Side-chain requirements for an antibody Fv against an HMA domain

A site made of β-strands and a neighbouring helix poses a mixed chemical problem: exposed backbone groups need hydrogen-bond partners, while the nonpolar side chains among them need close-fitting cover. The target here was an HMA domain-containing protein from Actinomycetota. Structures and effects on binding all came from computational prediction, and none was tested at the bench.

Target sequence: MTVVTETLQVSGIRCERCVERLAAALRDHDGLEGANANLMGVVTLSWDDERTDRGHLLDAMSRAGFHEVATAE

Starting Fv: VH: QVQLQESGGGLVNLGGSMTLSCVASGFPFFAIDMSWVRQTPEKTLELVAAINPLLGRLYYPDTLKGRVTISRDNAKKTLYLQMSSLNFEDTALYYCARPSDNGFELGYWGQGTTVTVSS VL: DIELTQSPPSLPVSLGDQVSISCRSSQSLLRSNGDNNLHWYLQKPGQSPKLVIYKGSNRASGVPDRFSGSGSGTDFTLKISRVAAEDLGLYFCSQVSFRSGTFGSGTKLEIK

In silico complex, binder last:
Amino acid sequence: MTVVTETLQVSGIRCERCVERLAAALRDHDGLEGANANLMGVVTLSWDDERTDRGHLLDAMSRAGFHEVATAE
Amino acid sequence: QVQLQESGGGLVNLGGSMTLSCVASGFPFFAIDMSWVRQTPEKTLELVAAINPLLGRLYYPDTLKGRVTISRDNAKKTLYLQMSSLNFEDTALYYCARPSDNGFELGYWGQGTTVTVSS
Amino acid sequence: DIELTQSPPSLPVSLGDQVSISCRSSQSLLRSNGDNNLHWYLQKPGQSPKLVIYKGSNRASGVPDRFSGSGSGTDFTLKISRVAAEDLGLYFCSQVSFRSGTFGSGTKLEIK
Repeated sequence: MTVVTETLQVSGIRCERCVERLAAALRDHDGLEGANANLMGVVTLSWDDERTDRGHLLDAMSRAGFHEVATAE
Repeated sequence: QVQLQESGGGLVNLGGSMTLSCVASGFPFFAIDMSWVRQTPEKTLELVAAINPLLGRLYYPDTLKGRVTISRDNAKKTLYLQMSSLNFEDTALYYCARPSDNGFELGYWGQGTTVTVSS
Repeated sequence: DIELTQSPPSLPVSLGDQVSISCRSSQSLLRSNGDNNLHWYLQKPGQSPKLVIYKGSNRASGVPDRFSGSGSGTDFTLKISRVAAEDLGLYFCSQVSFRSGTFGSGTKLEIK
């Protein structure tokens, strides 16, 4: 198992209900090992890159209305 | 600002039980991992339990499974550790902790509560 | 399980010295994205552990630049250039994730 950790800025998180919807979108995602969020849209994810990848996780969040915000780099 | 305060320690008899509490503030408690870490009299640090609220997952070391339970109350912003069948190896200073803001390394720690197991 | 072997167990020093503390992991802590899952803590007497270095080489907020972390994979080093009195105490390396949590046995940095 090779675990990758990444912190993302995500649009659509404004309140505790938004975070609950995010949790529902991610809870049963195969290969996702850890997830933390705050009310400023910072989401930290940890996953097994043999079972899932960044793209699948972003897709799951996007289907629930949460989109990665591009950062300056 | 993040604040964590443990309580519930004390002197307990061999074979007894106790519950530790950690009151939290300054972060979205319902969405952030929390851990219990203990420090033995020999100063060894050991992870005792962890909870991931977004994924609904709990972790216990194999050596502690069956007698340690982590839980939380979101309304009170309180993390709990229940321990039973206490033995001398459980004598320790118990910390609650949460990750730093951009990772899973434990960046915020309380002041700890001491459990002493005696015969 | 991942074992962390920390050395030396005790480091007697004079203020102003340069010192190094070693941490060796039984398994690689290098993640596929290039980060190392190895962290360093300082615990001063009577205090809780405080994060000093995270992910191998990043200084935590408020940590002076005399602290540096290096290494990758299985071998890691914490270096303190010009030890100050506030640097004395017990140092731990650690790898902690939801599914795993391990701490080194500690290195006591103390005055000769």

Binder residues are marked HC (heavy chain) or LC (light chain) and numbered sequentially along each chain. Each mutant was made from, and compared with, the template, the best design up to that point.

(1) HC Pro28Glu was paired with HC Ala31Val in CDR-H1, where the proline touched target Asn38 and the alanine lay against target Ala37, hydrogen-bonded backbone to backbone. The mutant was predicted to bind far worse. Glu28 touched target Leu39, and Val31 added target Val19 but lost the backbone bond. Either swap could have unsettled the loop.

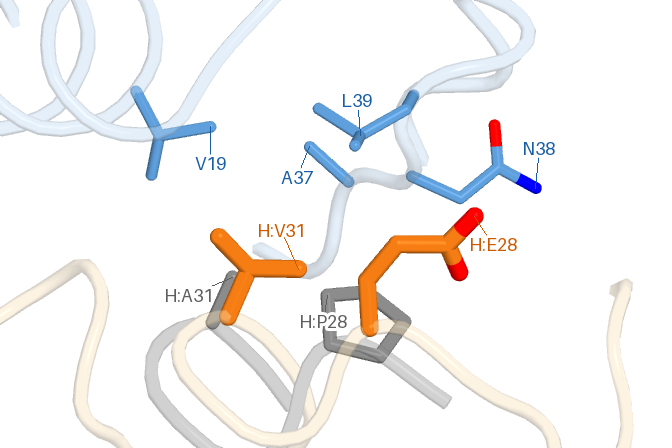
HC Ala31Val and Pro28Glu beside target Val19 and Ala37 to Leu39, with old side chains gray, new ones orange and target residues blue. In every panel, a dashed line is a polar contact in that particular model; only those that persist from model to model count as bonds in the text.

(2) HC Arg57Ile replaced a CDR-H2 residue bonded to the backbone of target Leu32, and HC Asn102Gln a CDR-H3 residue whose backbone bonded to target Thr7. Predicted binding was about the same. Gln102 kept its bond, while Ile57 only grazed target Glu33. The arginine's bond was perhaps dispensable, or offset by new bonds from HC Asp33 and Asn52 to target Asn36.

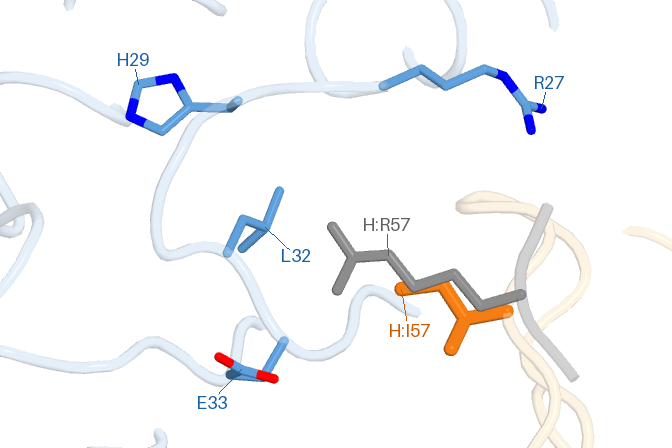
HC Arg57Ile near target Arg27, Leu32 and Glu33.

(3) HC Pro28Asp, next to target Asn38, came with LC Arg31Tyr in CDR-L1, where the arginine touched target Val3 and bonded to its backbone. This pair was predicted to bind better and became the template. Asp28 kept the Asn38 contact and hydrogen-bonded to the backbone of target Leu39, while Tyr31 covered target Val3 and Val4. A short polar anchor and a ring over nonpolar side chains could each have helped.

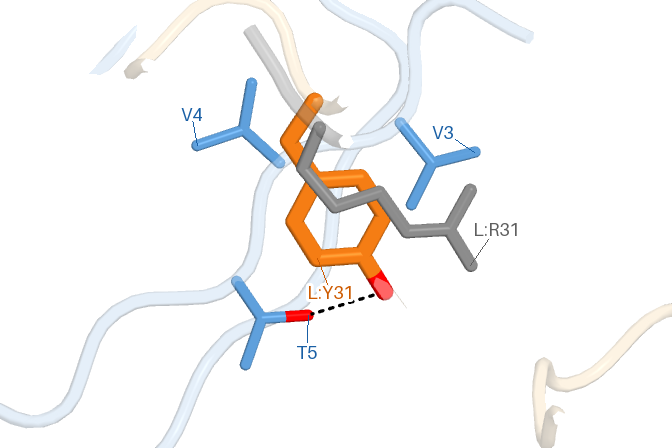
LC Arg31Tyr with target Val3, Val4 and Thr5.

(4) HC Phe30Glu removed a ring resting on target Glu16, Val19 and Leu39, and HC Ala31Phe added one beside target Ala37. The prediction hardly changed. Phe31 kept the backbone bond and reached target Ile13, Cys18 and Leu22, among others, but Glu30 sat near the like charge of target Glu16. Added burial and repulsion may have cancelled.

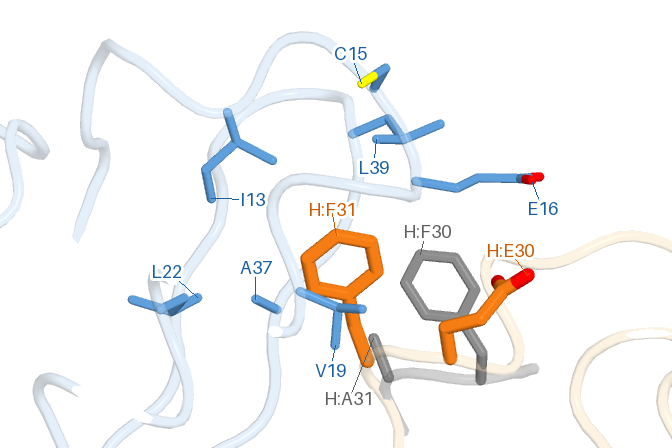
HC Ala31Phe and Phe30Glu among target Ile13, Glu16, Val19, Leu22, Ala37 and Leu39.

(5) HC Arg57Ala cut back the side chain bonded to target Leu32, and HC Asn102His altered a residue now only brushing target Thr7. The mutant was predicted to bind about as well as the template. Ala57 made no lasting contact and His102 remained marginal, suggesting that neither side chain contributed much.

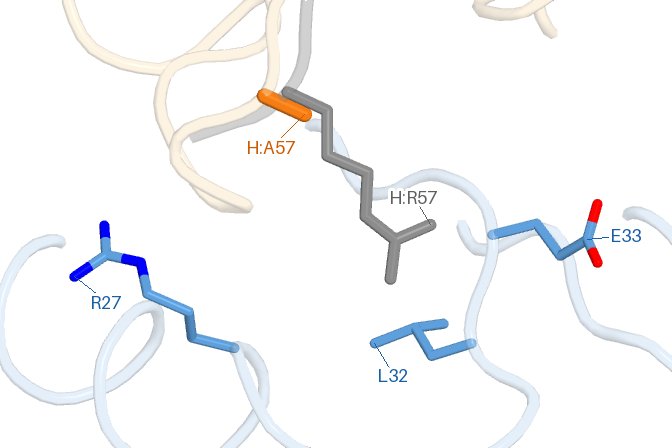
HC Arg57Ala near target Arg27, Leu32 and Glu33.

(6) The lone swap HC Leu54Ile altered a CDR-H2 residue lying between target Ala23, on the helix, and the strand from Ala35 to Ala37, its backbone bonded to target Arg27. Better binding was predicted, and the swap was carried forward. Isoleucine retained these contacts and added target Val19, which HC Ala31 now also touched. Its different branching probably fitted the nonpolar helix–strand junction more closely.

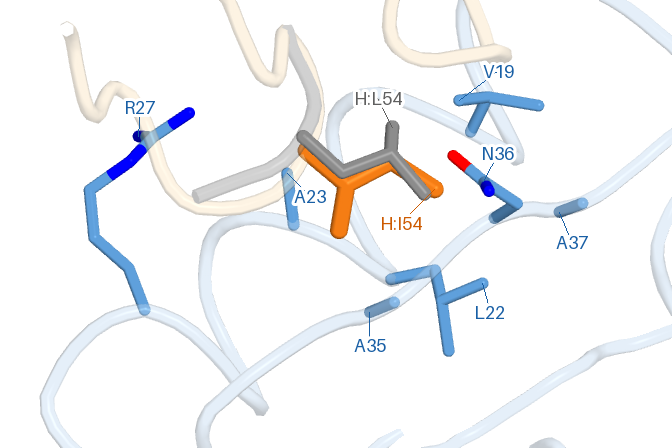
HC Leu54Ile with target Val19, Ala23, Arg27 and Ala35 to Ala37.

(7) HC Asp28Glu lengthened the residue bonded to target Leu39, while HC Ala31Val enlarged the one against target Val19 and Ala37. The mutant was predicted to bind far worse. Val31 kept its backbone bond this time, but Glu28 made none to Leu39, and HC Phe30 and Ile54 lost target Leu39 and Val19, respectively. Since phenylalanine had been accommodated at HC 31, bulk alone was an unlikely cause. Valine's branching or glutamate's length remained plausible.

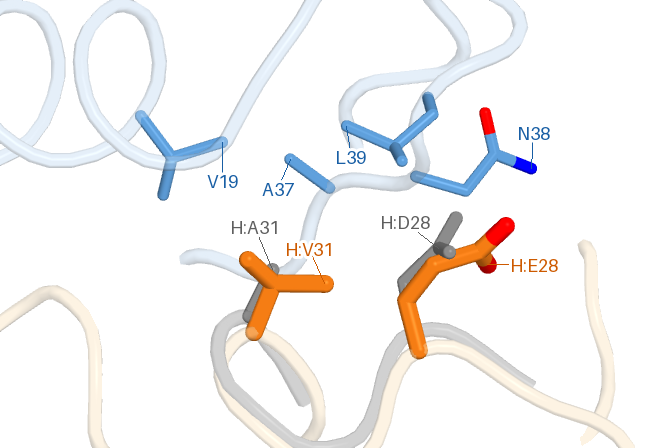
HC Ala31Val and Asp28Glu beside target Val19 and Ala37 to Leu39.

(8) LC Tyr31Asn replaced the ring on target Val3, and LC Phe98Tyr added a hydroxyl to a CDR-L3 ring against target Glu33 and Gly34. Predicted binding stayed level. Asn31 touched Val3 and bonded to its backbone, possibly compensating for the lost ring, while Tyr98 repeated the phenylalanine's contacts.

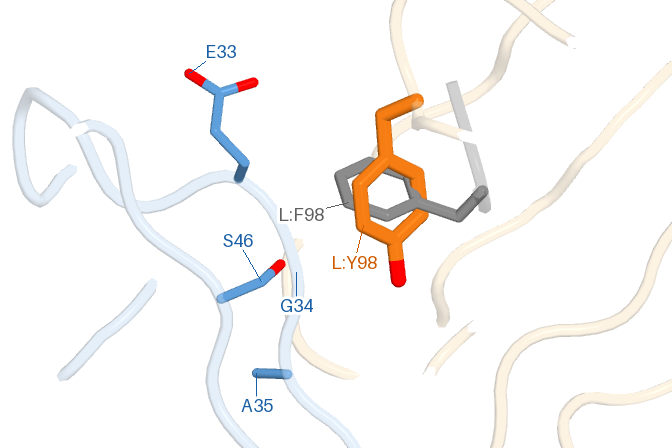
LC Phe98Tyr with target Glu33, Gly34, Ala35 and Ser46.

(9) HC Phe30Leu shrank the residue covering target Glu16, Val19 and Leu39, and HC Ile32Gln introduced an amide against target Asn36. The result was predicted to bind worse. Gln32 gained a bond to the backbone of target Ala37, but Leu30 only skimmed target Val19 and Glu20. HC Asp28 lost its Leu39 bond and lay near the like-charged target Glu16, suggesting that the loop had shifted.

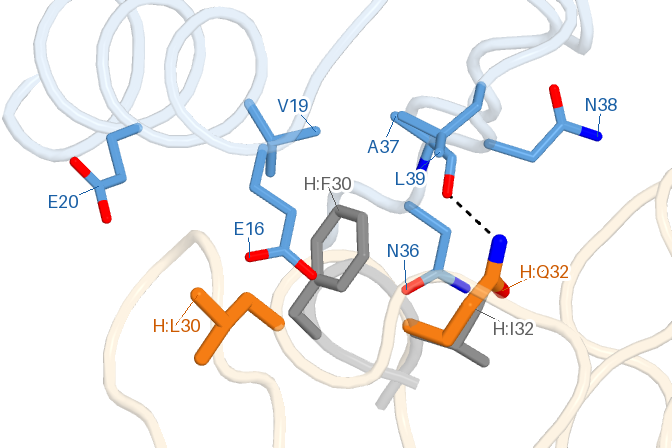
HC Phe30Leu and Ile32Gln near target Glu16, Val19, Glu20 and Asn36 to Leu39.

(10) HC Arg57Lys, at the bond to target Leu32, accompanied HC Phe104Trp, at a CDR-H3 ring seated on target Thr5, Gly34, Thr44, Leu45 and Ser46. Binding was predicted to be worse. Yet Lys57 kept the bond and added a salt bridge to target Glu33, and Trp104 hydrogen-bonded to Ser46, though it no longer touched Leu45. The contacts offered no clear explanation, but the earlier tolerance at HC 57 pointed to the larger ring.

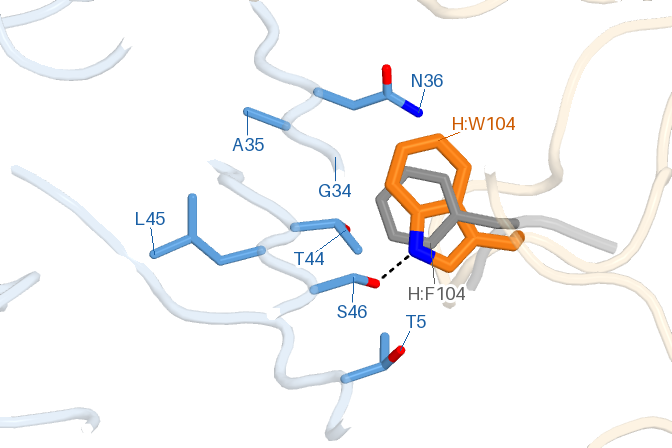
HC Phe104Trp over target Thr5, Gly34 to Asn36 and Thr44 to Ser46.

(11) HC Phe104Asp put a carboxylate at that same seat on the strands, while LC Phe98Ile replaced the ring on target Glu33 and Gly34. This mutant was predicted to bind far worse. Asp104 reached only target Thr5, with a hydrogen bond, and Ile98 only target Glu33. Uncovering the sheet around Gly34 probably cost much more than the bond repaid.

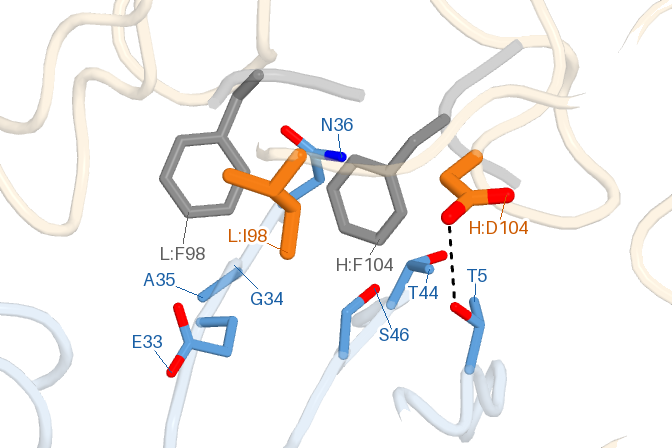
HC Phe104Asp and LC Phe98Ile with target Thr5, Glu33, Gly34, Thr44 and Ser46.

(12) HC Asp28Thr changed the residue on target Asn38 and Leu39, and LC Phe98Gln the one on target Glu33 and Gly34. No real difference in binding was predicted. Both replacements preserved those contacts, including the bond to the Leu39 backbone. HC 28 thus seemed not to need a charge, nor LC 98 a ring.

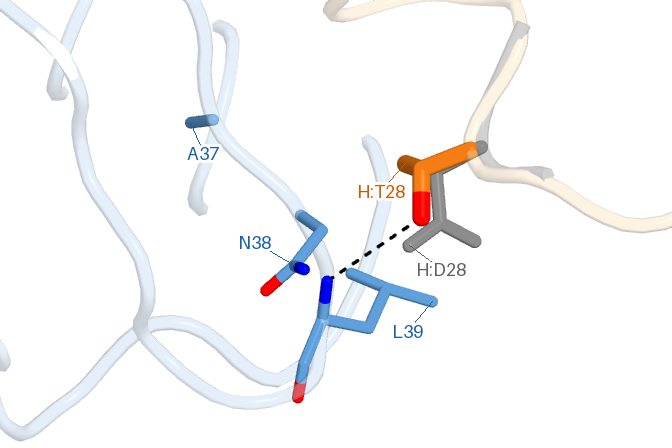
HC Asp28Thr beside target Ala37, Asn38 and Leu39.

(13) HC Asp33Glu lengthened a CDR-H1 residue bonded to target Asn36 through both backbone and side chain, and LC Phe98Tyr altered the ring on target Glu33 and Gly34. The mutant was predicted to bind better and became the template. HC Glu33 kept only the backbone bond, while Tyr98 now lay against target Met1 and bonded to its backbone. HC Phe104 gained target Ala35. Tyr98 had not made the Met1 contact in mutant 8, so the gain may have depended on the combination.

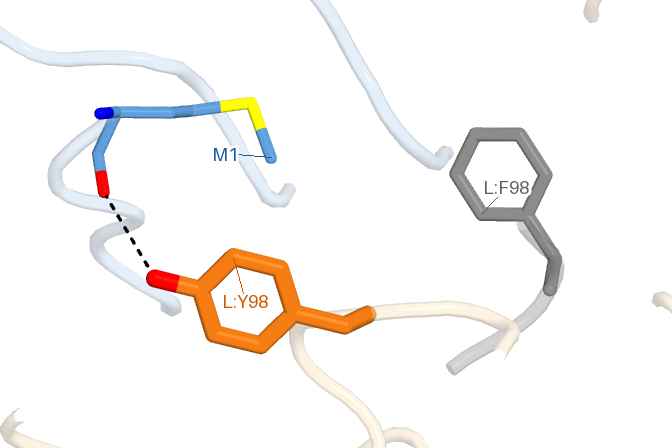
LC Phe98Tyr beside target Met1, with the old binder laid onto the new pose.

(14) LC Leu30Phe enlarged a CDR-L1 residue in glancing contact with target Thr2. Predicted binding was essentially unchanged. The ring found no stable partner, as might be expected at the rim of the interface.

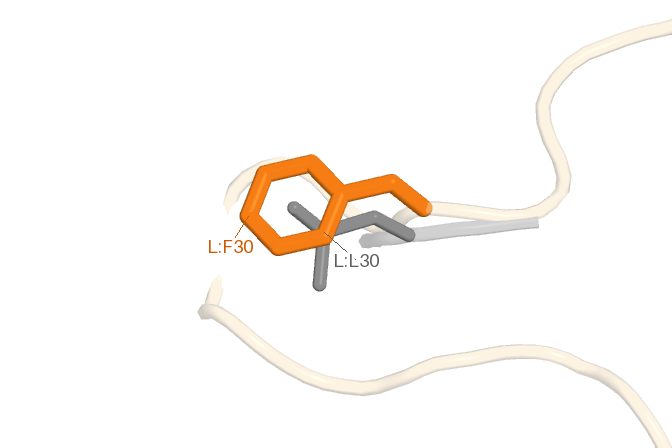
LC Leu30Phe, with no target residue close enough to be drawn.

(15) HC Glu33Ser shortened the residue whose backbone bonded to target Asn36, and HC Gly103Asn added a side chain where CDR-H3 passed lightly over target Thr7, Asn36 and Thr44. The pair was predicted to bind worse. Ser33 gained a side-chain bond to Asn36, while Asn103 remained marginal. HC Asn102 traded target Thr7 for Asn36 and Val42, and HC Phe104 lost target Ala35 and Leu45, so removing the glycine may have reshaped the loop.

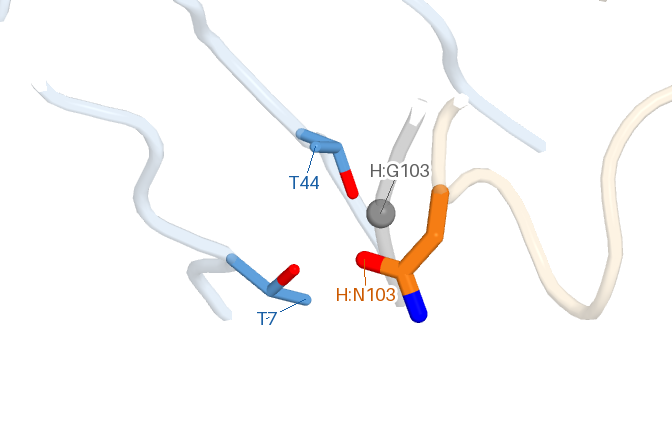
HC Gly103Asn near target Thr7 and Thr44.

(16) HC Phe104Tyr added a hydroxyl to the ring spanning target Thr5, Gly34 to Asn36 and Thr44 to Ser46, while LC Tyr31Phe removed one over target Val3 and Val4. Worse binding was predicted. Phe31 kept its contacts and added target Met1, but Tyr104 retained only target Asn36. The hydroxyl probably could not be accommodated on the sheet, displacing the ring.

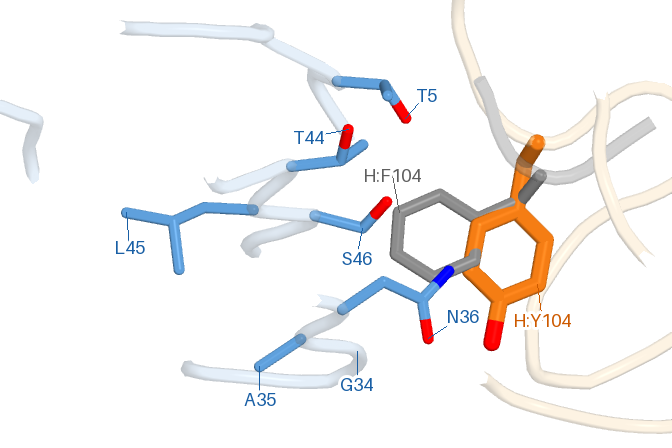
HC Phe104Tyr with target Thr5, Gly34 to Asn36 and Thr44 to Ser46.

The best design was mutant 13, carrying HC Pro28Asp, Asp33Glu and Leu54Ile with LC Arg31Tyr and Phe98Tyr. It was predicted to bind far better than the starting Fv, with a confidently modelled interface.

Final Fv: VH: QVQLQESGGGLVNLGGSMTLSCVASGFDFFAIEMSWVRQTPEKTLELVAAINPILGRLYYPDTLKGRVTISRDNAKKTLYLQMSSLNFEDTALYYCARPSDNGFELGYWGQGTTVTVSS VL: DIELTQSPPSLPVSLGDQVSISCRSSQSLLYSNGDNNLHWYLQKPGQSPKLVIYKGSNRASGVPDRFSGSGSGTDFTLKISRVAAEDLGLYFCSQVSYRSGTFGSGTKLEIK

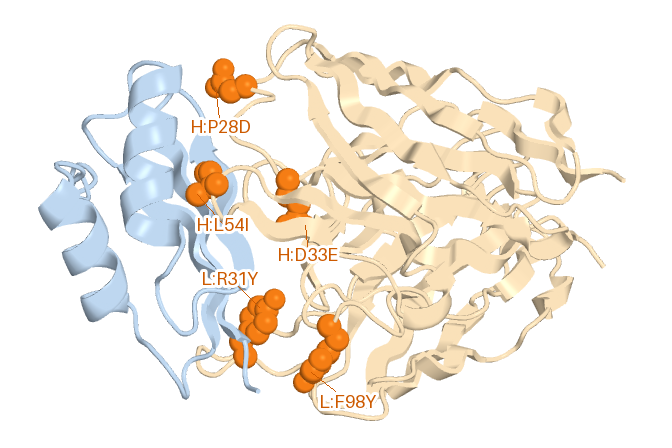
The final complex, with the target pale blue, the binder pale orange and side chains that differ from the start as orange spheres.

The predictions favored a binder that followed the target strand from Gly34 to Asn38 and covered the surfaces on either side. On the sheet they favored phenylalanine at HC 104, with glycine before it. On the helix side they favored isoleucine at HC 54, the only gain traced to a single swap, and a phenyl ring near target Val19, supplied by HC Phe30. Backbone bonds from HC 31 and 33 held the strand, and a short polar residue at HC 28, aspartate or threonine, suited the backbone of target Leu39. HC Glu33 was favored together with LC Tyr98, which reached target Met1, while LC Tyr31 covered target Val3 and Val4. HC 57, HC 102 and LC 30 appeared tolerant.

The predictions disfavored HC Glu28 with Val31, HC Leu30 with Gln32, HC Ser33 with Asn103, and every mutant that put a larger, hydroxylated or charged residue at HC 104, although each of these included a second swap. Added hydrogen bonds or salt bridges did not rescue predicted binding where the nonpolar fit was disturbed.